# A minibinder against an Actinomadura tail assembly chaperone

Target, the chaperone or possibly one domain of it: MATLSFADLKAKAEQAEKEMGLSFIAKDGKELLLRPLLHLSKTELKNALAHVSVIENDDNDFETRLEAVDQMLVVAADRKDAMRKSLADLPTDARMEIFKAWMEAAQGPEASDSTS

Starting binder, 64 residues: FSRKFRLRVRHLKLSLIYLLMVGEEEAERIINEVREAFKNGASDEEIEKLVDELEERIKKVMSQ

Predicted starting complex, target first:
Amino acid sequence: MATLSFADLKAKAEQAEKEMGLSFIAKDGKELLLRPLLHLSKTELKNALAHVSVIENDDNDFETRLEAVDQMLVVAADRKDAMRKSLADLPTDARMEIFKAWMEAAQGPEASDSTS
Amino acid sequence: FSRKFRLRVRHLKLSLIYLLMVGEEEAERIINEVREAFKNGASDEEIEKLVDELEERIKKVMSQ
């Protein structure tokens, strides 16, 4: 026997949301997907862990940490060359904003419209 | 780098470690715990405590 509850439906929807990732319109004008962590391969997860460790480490200079941000986004992208080309043509603040948005999609946004 | 940014980076790192070392189900659980804290507007201190707890849990798993 199964009982369907509001809490169960909400949890299911939030899990599906985590599996959607972040849609980004690349420099070429076409969509790419920055995939959620659950969709990355084991190899991609290992690379992502290496990159995030560089980002977290205050011993690394800003330029090194920012390059790791770029590499993290390329790892997550389903169209990696398009992502790389877009990042190369964007200023620092824009690259950081994409990374923040991707982290929020993977981890959940701060109190915003996604909770309704 | 802001405090919230650093907390999200720490959570991202922990999520990756859980996916690699423990499994998808536990990783989903810890992602959801912090996600709900952000969505409910938890303070930086509350989120930091949660992240610290998750970090201690993974240290125990890795030491086994």
């Amino acid at each position: 026997m199964a009982t369907l509850s509001f809490a169960d439906l909400k949890a299911k929807a939030e899990q599906a949301e985590k599996e959607m990732g972040l849609s980004f319109i690349a420099k070429d004008g076409k969509e790419l997907l920055l995939r959620p962590l659950l969709h990355l391969s084991k190899t991609e997860l290992k690379n992502a862990l290496a990159h995030v460790s560089v980002i977290e480490n205050d011993d690394n200079d800003f330029e090194t940490r920012l390059e790791a941000v770029d590499q993290m986004l390329v790892v997550a992208a389903d169209r990696k060359d398009a992502m790389r080309k877009s990042l190369a043509d964007l200023p620092t603040d824009a690259r950081m904003e994409i990374f923040k948005a991707w982290m929020e999609a993977a981890q959940g946004p701060e109190a915003s419209d996604s909770t309704s | 780098f802001s405090r919230k940014f650093r907390l999200r980076v720490r959570h991202l790192k922990l999520s990756l470690i859980y996916l690699l070392m423990v499994g998808e189900e536990e990783a989903e659980r810890i992602i959801n715990e912090v996600r709900e804290a952000f969505k409910n507007g938890a303070s930086d201190e509350e989120i930091e405590k949660l992240v610290d707890e998750l970090e201690e849990r993974i240290k125990k798993v890795m030491s086994q």

## The site

Binder helix 1 lies on a largely hydrophobic surface formed by target helices. Its F5, V9 and L12 cover the area around target F99 and M103, while its L16, I17, L19 and L20 continue over target L37, L45 and L49. At the polar rim, binder R8 meets target Q107 and binder K13 pairs with target E56. Binder helix 2 adds peripheral contacts.

All structures here are computed, not measured, as is every verdict on whether binding rises, falls or holds. Each variant is built on the running best and compared with it.

## Around target M103 and Q107

The first variant is R8N/E28Q/I31Y. Binder R8 lies against target M103, E104 and Q107, hydrogen bonding to Q107 and the G108 backbone. E28 rests on target L38, and I31 grazes target K18 and A106. Predicted binding is weaker. N8 retains only target M103, and Q28 and Y31 make no lasting contact. Asparagine is probably too short to reproduce arginine's hydrogen bonds, though the other substitutions may contribute.

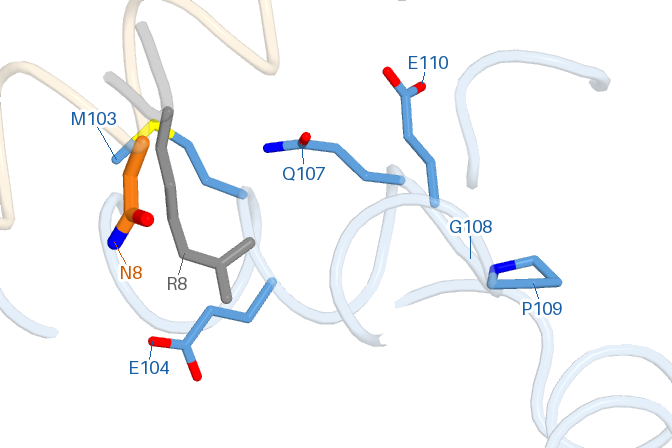
R8N near target M103, E104, Q107 and G108, with the old side chain gray, the new one orange and target residues blue. Only one of the repeated predictions is pictured each time, with dashes for its possible hydrogen bonds; the text counts only contacts that most of the models share.

F1M/R8K/E28D changes the same arginine, along with F1, which touches target F62, R65 and M96, and E28, on target L38. The set is predicted to diminish binding. K8 keeps target M103 and forms a salt bridge with E104, but the hydrogen bonds are gone. M1 keeps only target R65, and D28 shifts to target P109. Positive charge alone may not replace arginine's branched, hydrogen-bonding tip.

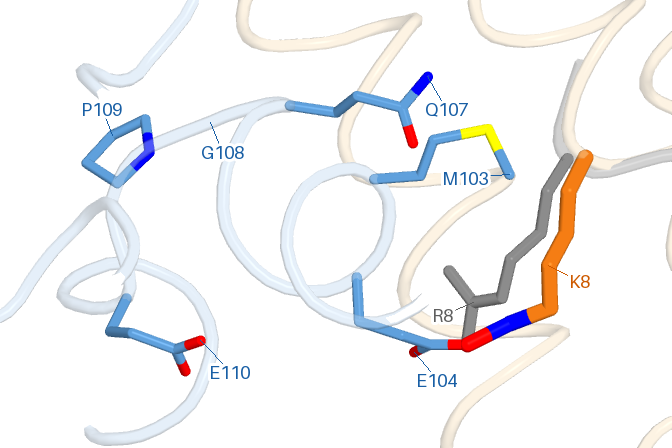
R8K beside target M103, E104 and Q107.

In R8Q/R10P/K39N, the R8 contacts around target Q107 are in play again. R10 only brushes target E56, and K39 forms a salt bridge with target E14. Predicted affinity is far lower, and the binder cannot be placed reliably. Proline is a plausible cause, since it removes a backbone hydrogen bond within helix 1.

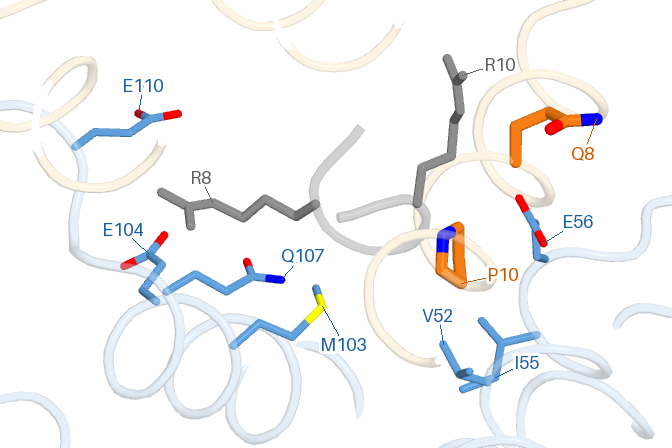
R8Q and R10P laid onto the earlier pose, near target E56, M103 and Q107.

R8L/L20F/K39Y replaces the partners of target Q107 and E14, plus L20, which sits against target L45, K46 and L49. Predicted binding is much weaker. With no dependable complex to inspect, lost polar contacts and crowding by the ring at position 20 both remain possible explanations.

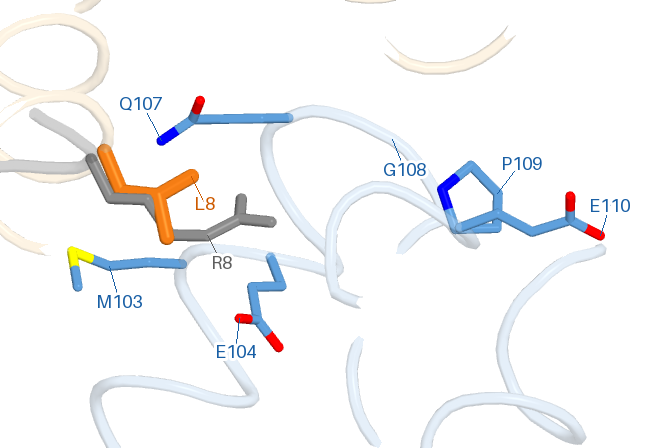
R8L with target M103, E104, Q107 and G108.

Next comes F1M/H11F/R35E. F1 contacts target F62, R65 and M96, and H11 hydrogen bonds to target Q107. R35 pairs with target E17 and leans on Q107 and G108. The combination is predicted to boost binding and becomes the running best. F11 and E35 both rest against target Q107, M1 just reaches target M96, and L19 picks up target L38. Several polar contacts disappear, so the contacts do not readily explain the gain. Phenylalanine may offer Q107 a better packing surface, but no substitution can be credited alone.

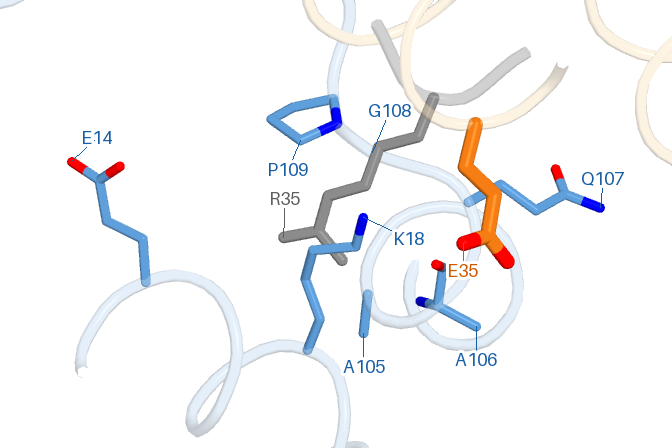
R35E among target E14, K18, Q107 and G108.

## Helix 1 along target L37 to E56

R8T/K13M/L16F alters the contact face of helix 1. In the running best, R8 touches target M103 and E104, while K13 lies on target V52 and pairs with E56. L16 nestles among target L37, L45, A48, L49 and V52. Predicted affinity drops sharply, leaving no trustworthy bound model. Phenylalanine may fit the leucine site poorly, and methionine cannot keep the salt bridge.

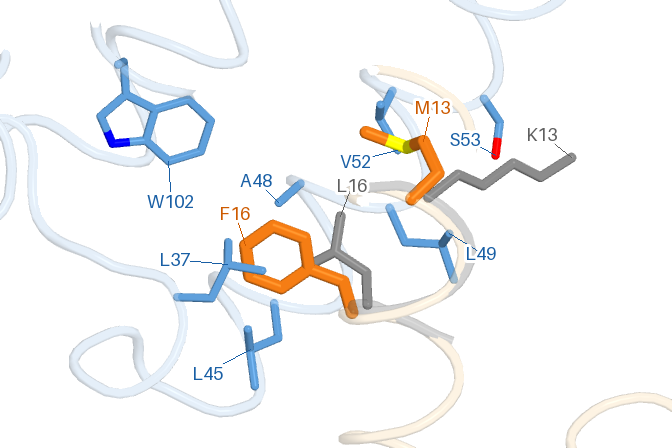
L16F and K13M laid onto the earlier pose, against target L37, L45, L49 and V52.

M1A/K13H/G41Y involves a light touch from M1 on target M96, the K13 salt bridge to target E56, and a loop glycine with no regular target partner. Binding is predicted to be far weaker, and the binder's placement is uncertain. Histidine, shorter and mostly neutral, probably pairs poorly with E56. Losing glycine could also strain the binder's loop.

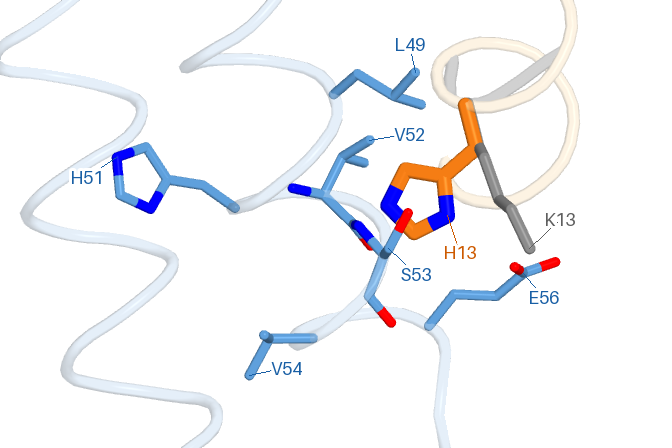
K13H laid onto the earlier pose, near target V52, S53 and E56.

K13R/L20D/E35L replaces K13 at target V52 and E56, L20 at target L45, K46 and L49, and E35 at target Q107. Predicted affinity is much lower. The binder adopts a different pose: R13 meets target L49 and hydrogen bonds to S53, D20 pairs with target K42, and L35 touches target L38. A carboxylate is costly to bury among leucines, which may drive the shift. New polar contacts evidently need not mean a better design.

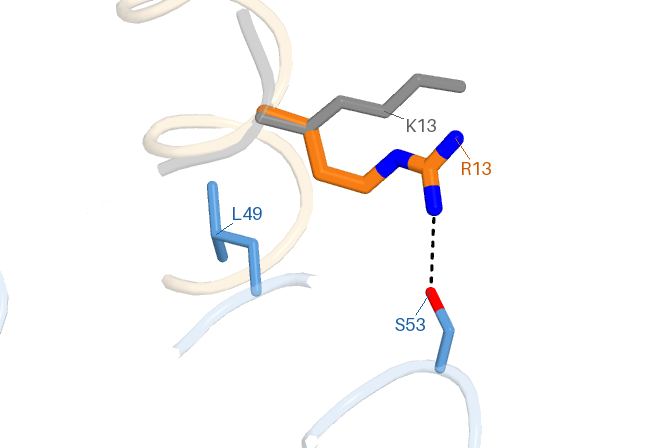
K13R with target L49 and S53, the old binder laid onto the new pose.

R10E/L20P/N40M changes that same leucine over target L45 and L49. R10 skims target E56, and N40 has no consistent contact. The variant is predicted to diminish binding greatly, and no credible pose emerges. Proline likely both disturbs helix 1 and gives up leucine's hydrophobic reach.

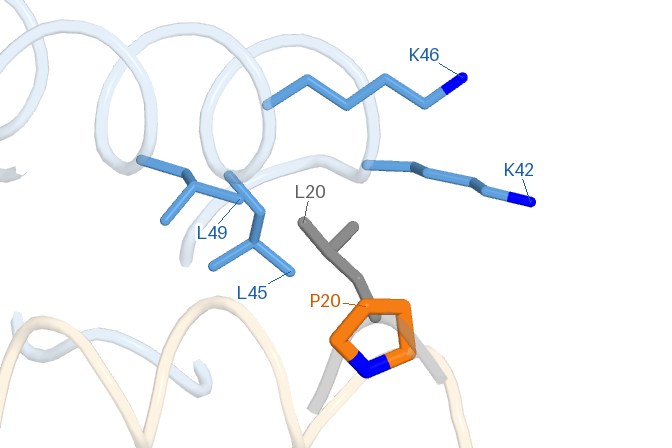
L20P laid onto the earlier pose, facing target K42, L45, K46 and L49.

R10F/L12V/E28L reaches the middle of the site, where L12 contacts target L37, V52, F99, W102 and M103. R10 and E28 lie at the margins, by target E56 and L38 respectively. Predicted binding is far weaker. No reliable structure shows why, but valine is shorter than leucine and less suited to helices, so it may leave this central pocket underfilled.

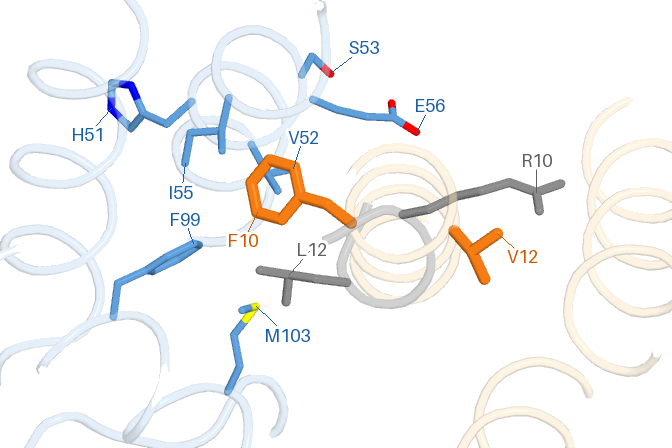
L12V and R10F laid onto the earlier pose, near target V52, E56, F99 and M103.

In L20M/E28Q/E35Y, the outgoing leucine covers target L45, K46 and L49, and the glutamates touch target L38 and Q107. Predicted affinity is lower. M20 holds both target leucines but loses K46, Q28 stays on target L38, and Y35 contacts target A106 and Q107. The setback is milder than in the other position 20 variants, perhaps because flexible, nonpolar methionine approximates leucine.

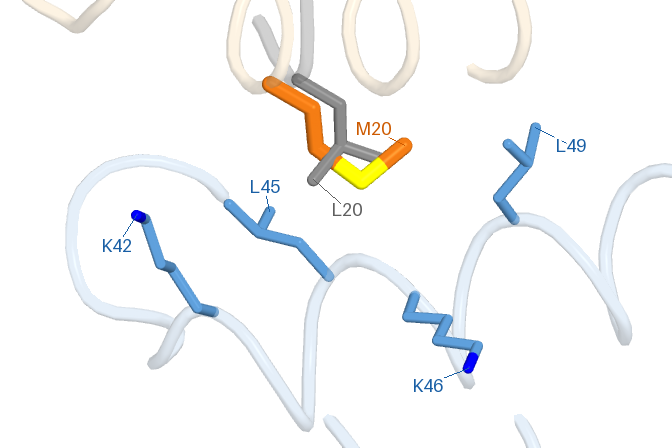
L20M beside target K42, L45, K46 and L49.

V9T/L16V/E28M alters V9, against target E56 and M103, L16, in the pocket spanning target L37 to V52, and E28, on target L38. Modelled binding is much weaker, with no well-defined complex. A shorter side chain at 16 and a hydroxyl at 9 could each erode hydrophobic packing.

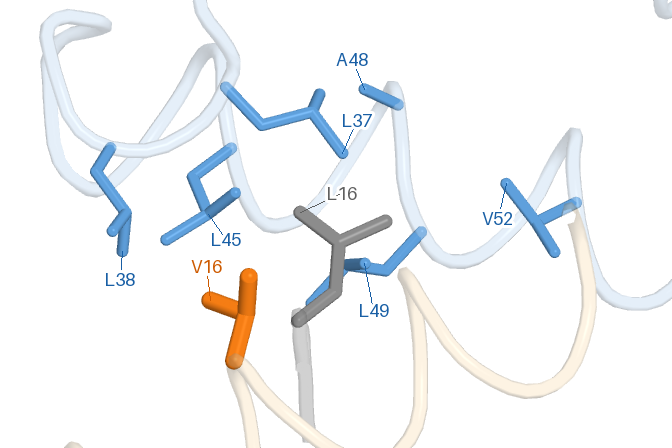
L16V among target L37, L45, A48, L49 and V52.

## The flanks and center of the contact face

S15T/M21Y/E36K concerns the periphery. S15 grazes target L37, while M21 and E36 have no stable target contact. Predicted binding is far stronger, and this variant becomes the running best.

T15 still only brushes target L37, Y21 lightly touches target K46 and L49, and K36 has no steady partner. Elsewhere, M1 gains target F62 and V9 gains target F99, while L19 and E24 leave target L38. These small shifts do not explain so large a gain. E36 lies near target E14 in the starting design, so reversing its charge may ease repulsion, but that substitution is not tested alone.

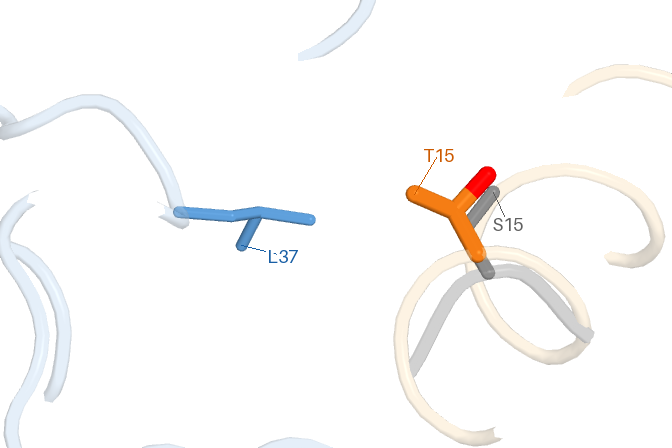
S15T next to target L37.

F5A/R8F/L16M spans the main face. F5 lies on target M96, F99, K100 and M103. In this running best, R8 hydrogen bonds to target Q107 and G108, and L16 contacts target L37, A48, L49 and V52. Predicted affinity falls steeply. A5 loses steady contact, and F8 rests on target K100, M103 and E104 without hydrogen bonds. Because M16 keeps leucine's partners, the losses at positions 5 and 8 seem the likelier causes.

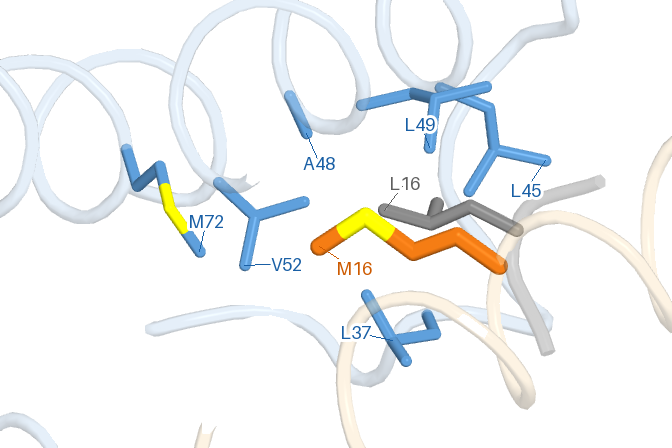
L16M surrounded by target L37, A48, L49 and V52.

R8K/L16I/V51L makes conservative substitutions at the arginine on target Q107 and G108, the leucine between target L37 and V52, and a helix 3 valine with no steady target contact. Together they are predicted to diminish binding substantially. K8 is left with a salt bridge to target E104, and E35 loses one that it makes with target K18 in the running best. I16 keeps leucine's partners and adds target L45, while L51 stays out of the interface. Losing arginine is again a suspect, though branching at 16 or altered packing within the binder could matter too.

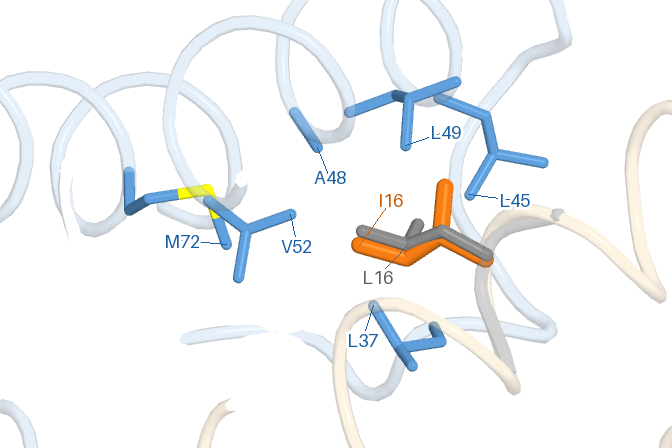
L16I with target L37, L45, A48, L49 and V52.

F11Y/L12M/I17V changes F11 on target Q107, L12 in the central pocket by target F99 and W102, and I17 on target L49. Predicted binding is much weaker. Y11 and V17 keep their partners, whereas M12 gains target M72 and Q107 but loses F99. R8 also loses its backbone hydrogen bond to target Q107, and M1 and K4 lose target F62 and E110. Methionine may fill the pocket differently enough to unsettle the helix.

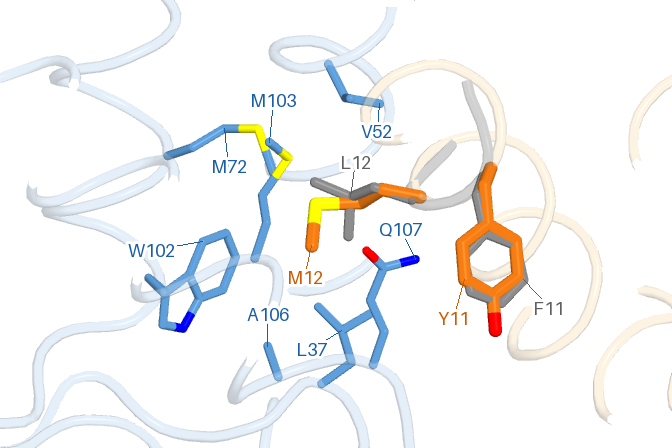
L12M and F11Y near target M72, W102, M103 and Q107.

## The whole interface

The best design overall combines F1M/H11F/R35E with S15T/M21Y/E36K. Its predicted binding is far stronger than that of the start, and its interface is modelled with confidence.

Final binder: MSRKFRLRVRFLKLTLIYLLYVGEEEAERIINEVEKAFKNGASDEEIEKLVDELEERIKKVMSQ

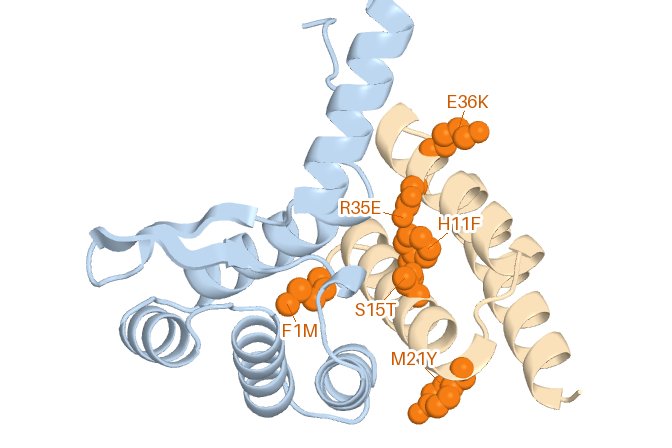
The final complex, with the target pale blue, the binder pale orange and side chains that differ from the start as orange spheres.

The predictions favor a helix with a closely fitted hydrophobic face: an aromatic F5 over target M96 and F99, a small nonpolar V9, and leucines at 12, 16 and 20 running from target M103 to L45. At the rim they favor arginine at 8, within hydrogen-bonding reach of target Q107 and G108, and lysine at 13 opposite target E56. On helix 2, E35 and K39 complement target K18 and E14.

The predicted gains come from the edges, in sets that include aromatics at binder positions 11 and 21 and charge reversals at 35 and 36. Since substitutions always come in groups, individual preferences remain inferences. The predictions argue against proline in helix 1, a charge at 20, and smaller side chains at 5, 12 or 16. Every variant that replaces binder R8, L12, K13, L16 or L20, even with a close chemical relative, has lower predicted affinity.